Researcher: The target is a STAS/SEC14 domain-containing protein from Cytophagales: MILLEKSKGVLEYDESTPCVIGRFTGFMKSDEFRAFLLKGLEYCIQYKPEGKDIMWLADTRSHSVQQKEDTDWVATHWNPKALEAGIRYVAFIVPENVFGEMAVKNYMNQSTKYGGKTLHIGMFSTANQAKEWFKKEAKVEV

The starting binder is a nanobody: QVQLQESGGGLVQAGGSLRLSCAASGNISLFFFMGWYRQAPGKEREFVAAIILGVVKAYADSVKGRFTISRDNAKNTVYLQMNSLKPEDTAVYYCASHFLTYWGQGTQVTVSS

Where do they meet?

Modeller: Numbering each chain sequentially, CDR1 lies along the target's His63 to Thr71 stretch, CDR2 against strand residues including Phe92, Met108 and Met123, and CDR3 by Val65, Val94, Pro95 and Val98. All structures and binding effects here are computed, not measured.

Researcher: Take Asn27Arg+Phe32Ile+Phe33Glu+Phe99Thr. Binder Asn27 hydrogen-bonds to target Lys68 and Glu69, Phe32 touches His63 and Thr71, Phe33 touches Val98, and Phe99 covers Val94, Pro95 and Val98.

Modeller: This is expected to hurt badly, and the mutant has no reliable placement. Removing so much aromatic surface may leave the greasy site uncovered.

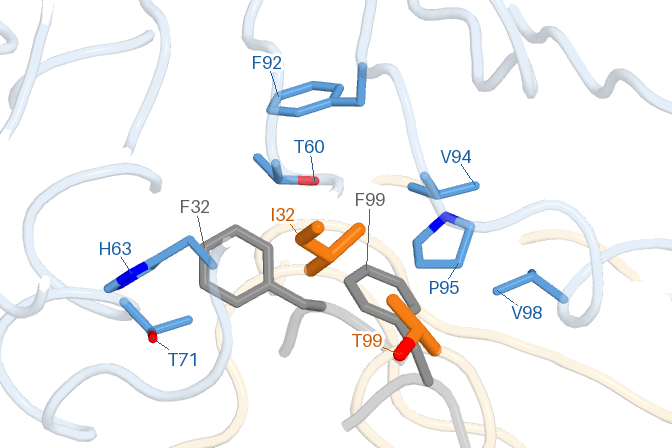
Phe99Thr and Phe32Ile near target His63, Thr71, Val94 and Val98, with old side chains gray, new ones orange and target residues blue. The close-ups each come from a single predicted structure, whose polar contacts are dashed; the discussion ignores those that don't recur across predictions.

Researcher: What about Val55Ile+Val56Ile? Val55 grazes target Gln110, Thr112 and Ile121; Val56 touches Met108 and hydrogen-bonds through backbone to Gln110.

Modeller: The pair is expected to help and becomes the parent sequence. Ile55 rests against target Thr112 and Ile121, probably thanks to its extra carbon. Ile56 keeps Met108 without the hydrogen bond, and binder Arg45 gains a salt bridge to target Glu101.

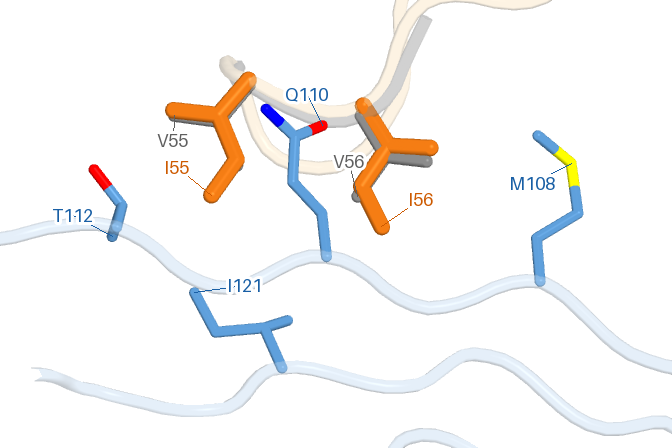
Val55Ile and Val56Ile beside target Met108, Gln110, Thr112 and Ile121.

Researcher: And Phe31Tyr+Phe32Leu+His98Gly? Both phenylalanines touch target Thr71, Phe32 also meets His63, and His98 bonds to the His63 backbone beside Ser64 and Val65.

Modeller: These are expected to hurt. Tyr31 adds target Lys68 and Leu32 spans His63 to Gln66, but Gly98 makes little contact. The binder shifts, breaking hydrogen bonds from its Asn27 and Ser29, which may explain the loss.

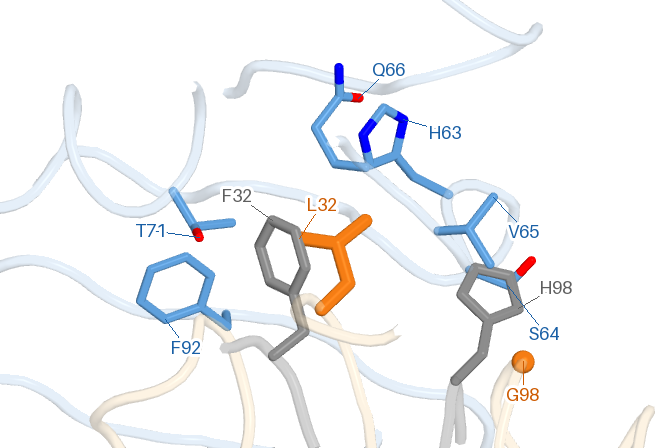
Phe32Leu and His98Gly near target His63, Ser64, Val65 and Gln66.

Researcher: Consider Ile52Phe+Leu53Val+Phe99Tyr. Ile52 touches target Met102 and Met123, Leu53 touches Phe92, and Phe99 covers Val94, Pro95 and Val98.

Modeller: Expected to help, this mutant becomes the parent sequence. Phe52 spans target Phe92, Val94 and Met123, while Val53 retains Phe92. Tyr99 keeps the ring's contacts and hydrogen-bonds to Thr60. Fuller hydrophobic coverage and that bond could both contribute, though the Arg45 salt bridge disappears.

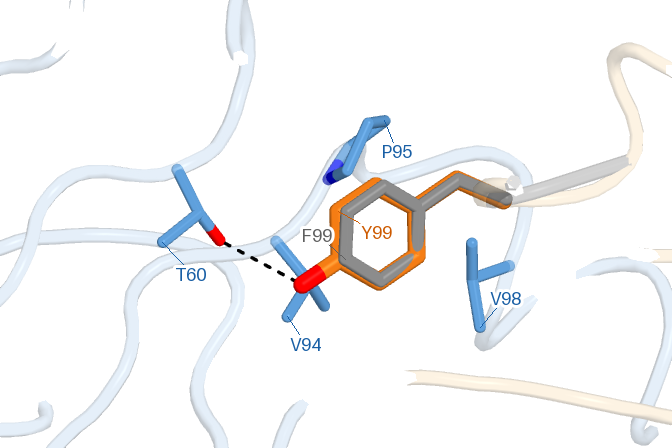
Phe99Tyr beside target Thr60, Val94, Pro95 and Val98.

Researcher: How about Phe52Trp+Ile55Asn+His98Lys+Tyr99Phe? Phe52 and Tyr99 have the contacts just described, Ile55 touches target Gln110, Thr112 and Ile121, and His98 touches Val65.

Modeller: The set is expected to hurt greatly. Trp52 keeps its neighbours, but Asn55 disengages, Lys98 only brushes the target, and Phe99 cannot hydrogen-bond to Thr60. The binder shifts, and several of these losses probably add up.

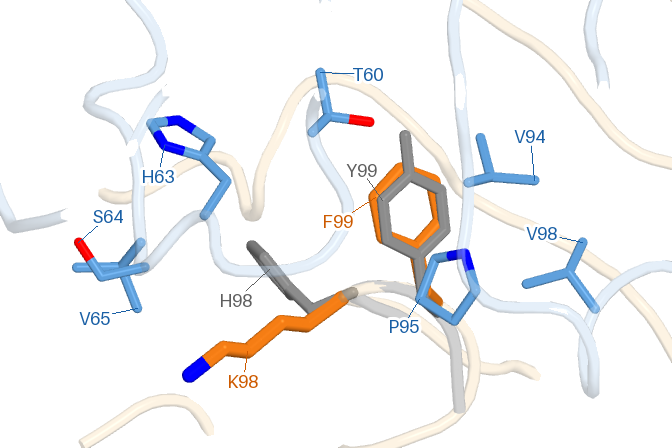
Tyr99Phe and His98Lys near target Thr60, Ser64, Val65 and Val94.

Researcher: What of Ile28Asn+Phe33Met+Ile56Phe? Ile28 touches target Val65, Phe33 touches Val98 and Met102, and Ile56 reaches Met108, Asn109 and Ile121 through Met123.

Modeller: They are expected to hurt severely. Asn28 stays by target Val65, but Met33 loses steady contact and Phe56 leaves Ile121 through Met123. A ring may fit that strand surface less well than isoleucine.

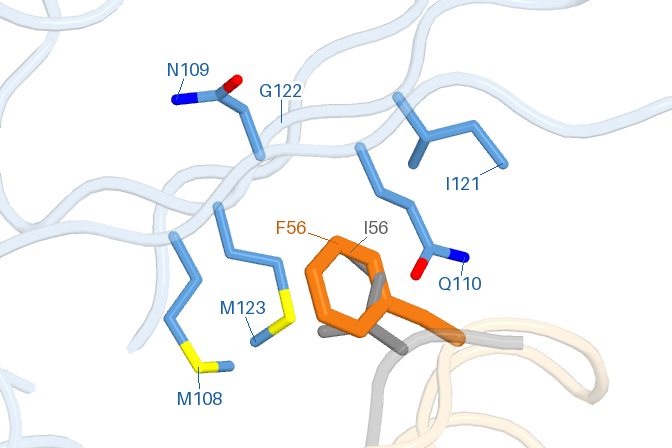
Ile56Phe near target Met108, Gln110, Ile121 and Met123.

Researcher: Take Ser29Ile+Ala50Met+Phe52Leu+Tyr99Phe. Ser29 hydrogen-bonds to target Thr71 and the Gln66 backbone, Ala50 grazes Met102, Phe52 covers Phe92, Val94 and Met123, and Tyr99 bonds to Thr60.

Modeller: Here the edits are expected to hurt a great deal. Met50 reaches target Val98 and Met123, and Leu52 keeps its partners. Ile29 merely touches Gln67, and Phe99 trades Thr60 for a backbone bond to Asn97. The added grease apparently cannot replace the lost hydrogen bonds.

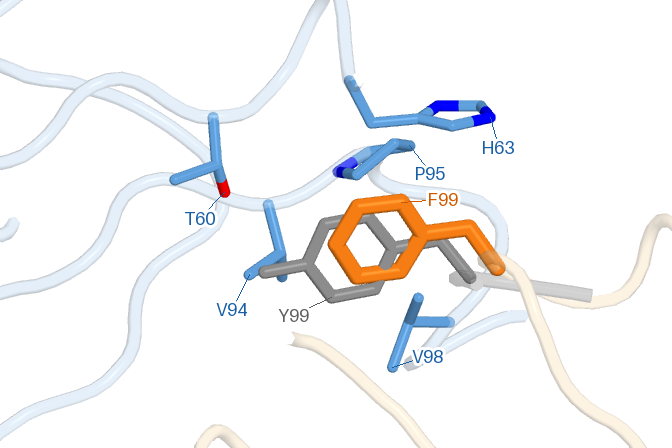
Tyr99Phe near target Thr60, Val94, Pro95 and Val98.

Researcher: And Ser29Leu+Phe52Asp+Ile55Val+Tyr99Phe? Ser29 and Tyr99 bond to target Thr71 and Thr60 respectively, while Phe52 and Ile55 lie on the strands.

Modeller: It is expected to hurt heavily, with no dependable binding arrangement. Placing aspartate's charge against target Phe92, Val94 and Met123 is one plausible cause.

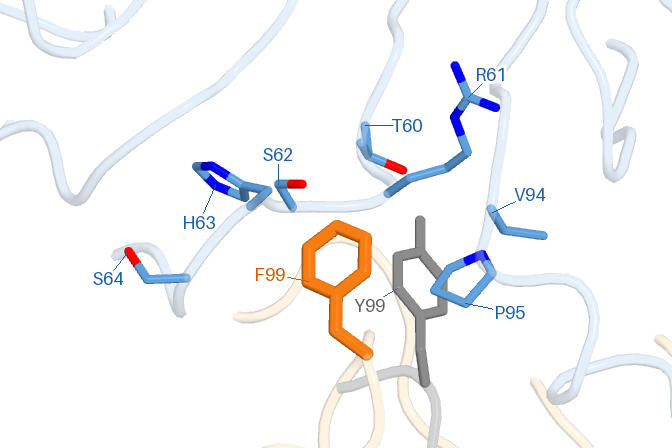
Tyr99Phe near target Thr60, His63, Val94 and Pro95.

Researcher: What happens with Ile28Leu+Phe31Trp+Ile55Arg? Ile28 touches target Val65, Phe31 touches Thr71, and Ile55 meets Gln110, Thr112 and Ile121.

Modeller: This too is expected to hurt badly. Leu28 and Trp31 keep their partners, whereas Arg55 moves to target Tyr114. A long, charged side chain may suit isoleucine's niche poorly.

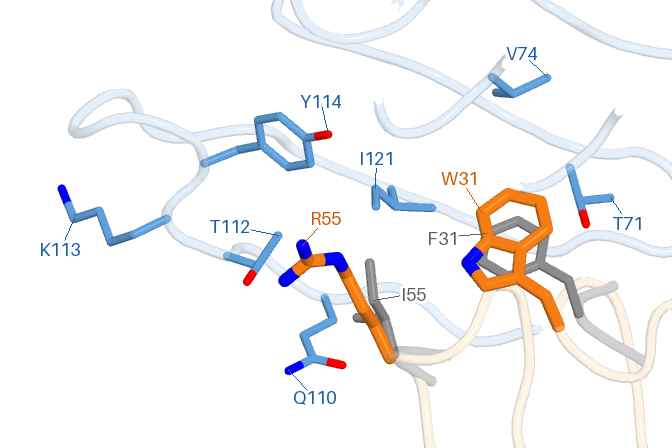
Ile55Arg and Phe31Trp near target Thr71, Thr112, Tyr114 and Ile121.

Researcher: Consider Phe33Ile+Tyr99Trp. Phe33 touches target Val98 and Met102; Tyr99 covers Val94, Pro95 and Val98 and bonds to Thr60.

Modeller: Together they are expected to hurt sharply. Ile33 scarcely reaches its partners, and Trp99 keeps the hydrophobic contacts but loses target Thr60. Either could be responsible.

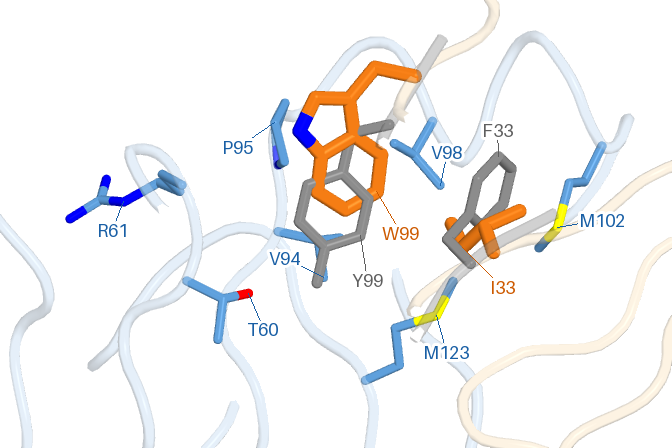
Tyr99Trp and Phe33Ile near target Thr60, Val94, Val98 and Met102.

Researcher: How about Ala58Gly+His98Gly+Leu100Lys? The old residues touch target Met108, Val65 and Glu101, respectively.

Modeller: Little change is expected, so the parent sequence stays. Lys100 forms a salt bridge with target Glu101, perhaps offsetting the fainter contacts of both glycines.

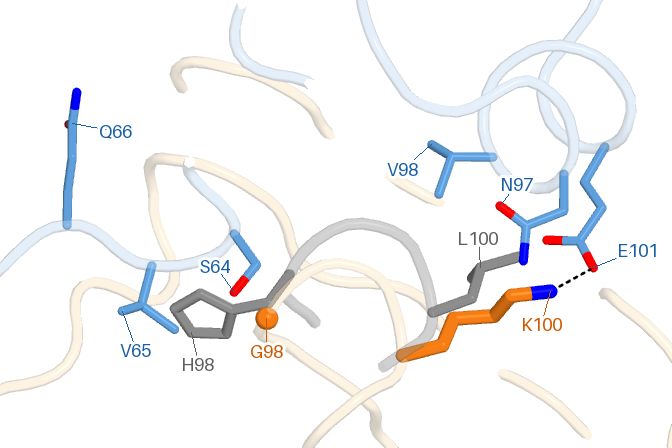
Leu100Lys and His98Gly near target Ser64, Val65 and Glu101.

Researcher: Take Phe32Leu+Phe33Tyr+Met34Ala+Ala58Gly. Phe32 touches target His63 and Thr71, Phe33 touches Val98 and Met102, Ala58 touches Met108, and Met34 has no lasting contact.

Modeller: This combination is expected to help and becomes the parent sequence. Leu32 meets target Thr60, His63 and Phe92, Tyr33 retains Val98, and Ala34 and Gly58 offer little or no contact. Leucine may fit well here, although it also appeared in a losing mutant, so its value could depend on its neighbours.

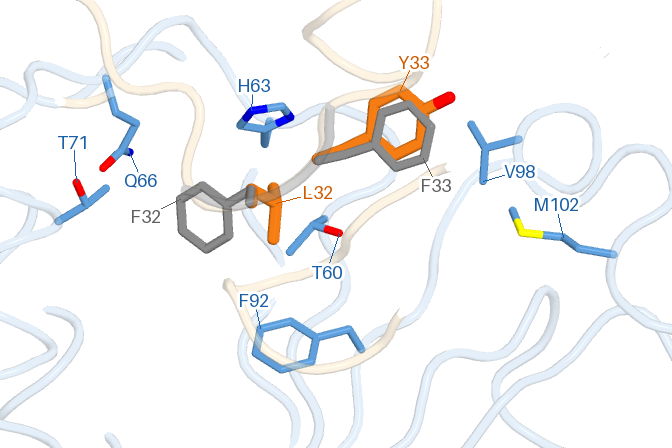
Phe32Leu and Phe33Tyr near target Thr60, His63, Phe92 and Val98.

Researcher: And Ile28Leu+Ile56Val+His98Gly+Tyr99Phe? Ile28 and His98 touch target Val65, Ile56 meets Met108, Gln110, Ile121 and Met123, and Tyr99 bonds to Thr60. Both His98 and Tyr99 also touch His63.

Modeller: The mutant is expected to hurt binding severely, and its position is uncertain. Trimming side chains in CDR2 and CDR3 together may remove too much support.

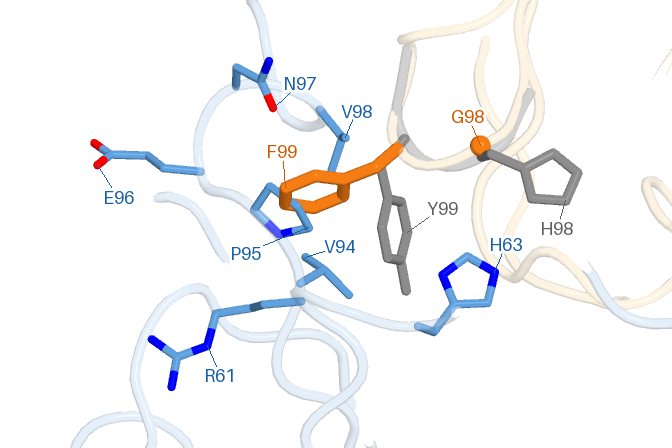
Tyr99Phe and His98Gly, overlaid on the parent's pose, near target His63, Val94, Pro95 and Val98.

Researcher: What of Asn27Leu+Ser29Ile+Tyr99Phe? Asn27 hydrogen-bonds to target Lys68 and Glu69, Ser29 to Gln66 and Thr71, and Tyr99 to Thr60.

Modeller: Again the edits are expected to hurt greatly. Leu27 and Ile29 settle against target Val65, and Phe99 keeps most of the ring contacts. All those hydrogen bonds vanish, backbone ones included, suggesting that the polar side chains help position CDR1.

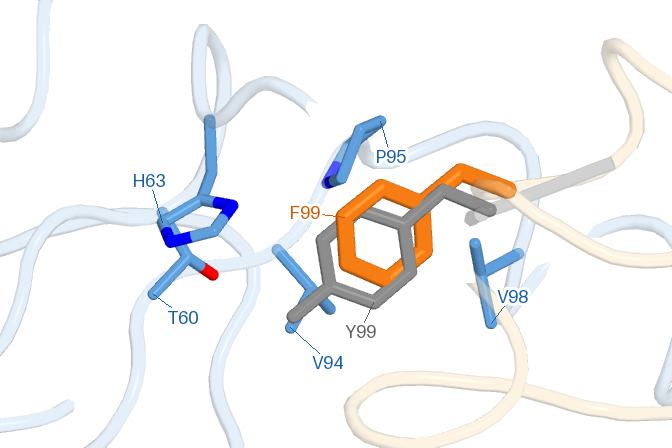
Tyr99Phe beside target Thr60, His63, Val94 and Val98.

Researcher: Consider Ser29Tyr+Tyr99Leu. Ser29 bonds to target Gln66 and Thr71, and Tyr99 to Thr60 while covering Val94, Pro95 and Val98.

Modeller: Both together are expected to hurt badly, and no trustworthy complex emerges. Tyrosine may crowd serine's spot, while leucine offers neither ring nor hydroxyl.

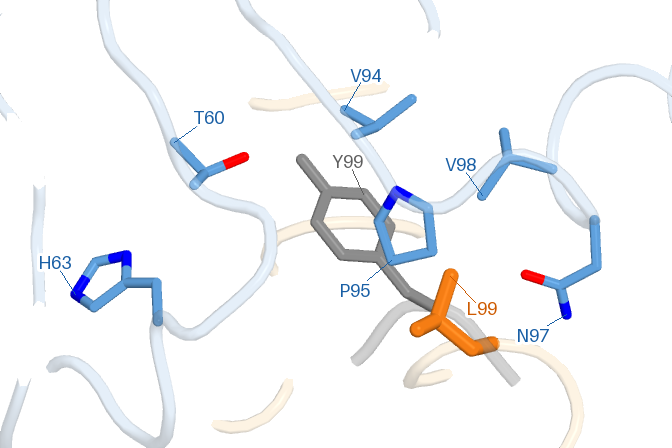
Tyr99Leu near target Thr60, Val94, Pro95 and Val98.

Researcher: And His98Gly+Tyr99Leu? His98 touches target His63 and Val65, and Tyr99 spans Thr60, His63, Val94, Pro95 and Val98.

Modeller: The pair is expected to hurt heavily. Gly98 gains a backbone bond to target Ser64, but both Leu99 and binder Leu32 lose Thr60 and His63. Since His98Gly appeared in a neutral mutant, Tyr99Leu is the likelier cause.

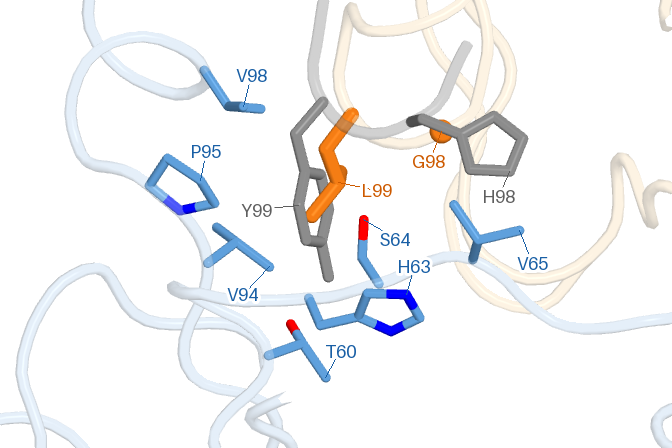
Tyr99Leu and His98Gly near target Thr60, His63, Ser64 and Val94.

Researcher: Which design comes out best?

Modeller: The current parent sequence, predicted to bind far better than the start, with a confidently modelled interface. It carries Phe32Leu+Phe33Tyr+Met34Ala+Ile52Phe+Leu53Val+Val55Ile+Val56Ile+Ala58Gly+Phe99Tyr: QVQLQESGGGLVQAGGSLRLSCAASGNISLFLYAGWYRQAPGKEREFVAAIFVGIIKGYADSVKGRFTISRDNAKNTVYLQMNSLKPEDTAVYYCASHYLTYWGQGTQVTVSS

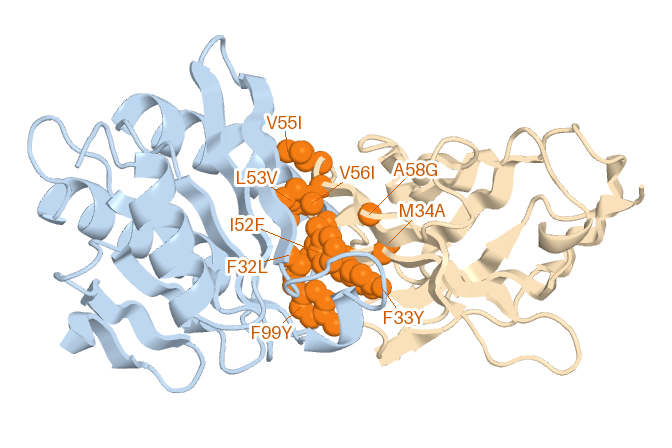
The final complex, with the target pale blue, the binder pale orange and side chains differing from the start as orange spheres.

Researcher: What does this target want from a binder?

Modeller: The predictions favor hydrophobic coverage held by hydrogen bonds. Binder Tyr99 covers target Val94, Pro95 and Val98 while bonding to Thr60. Aromatics at binder positions 33 and 52 face the patch around target Val98 and Met123, and the branched Leu32, Val53 and Ile56 fit the surface from His63 and Phe92 to Met108 and Ile121. Small, polar Asn27 and Ser29 secure the target's Gln66 to Thr71 stretch.

They disfavor replacing Tyr99, enlarging Ser29, losing the ring at 33, adding a ring at 56, or putting charged or polar residues at 52 or 55. Every mutant combines edits, so these single-position preferences remain inferences.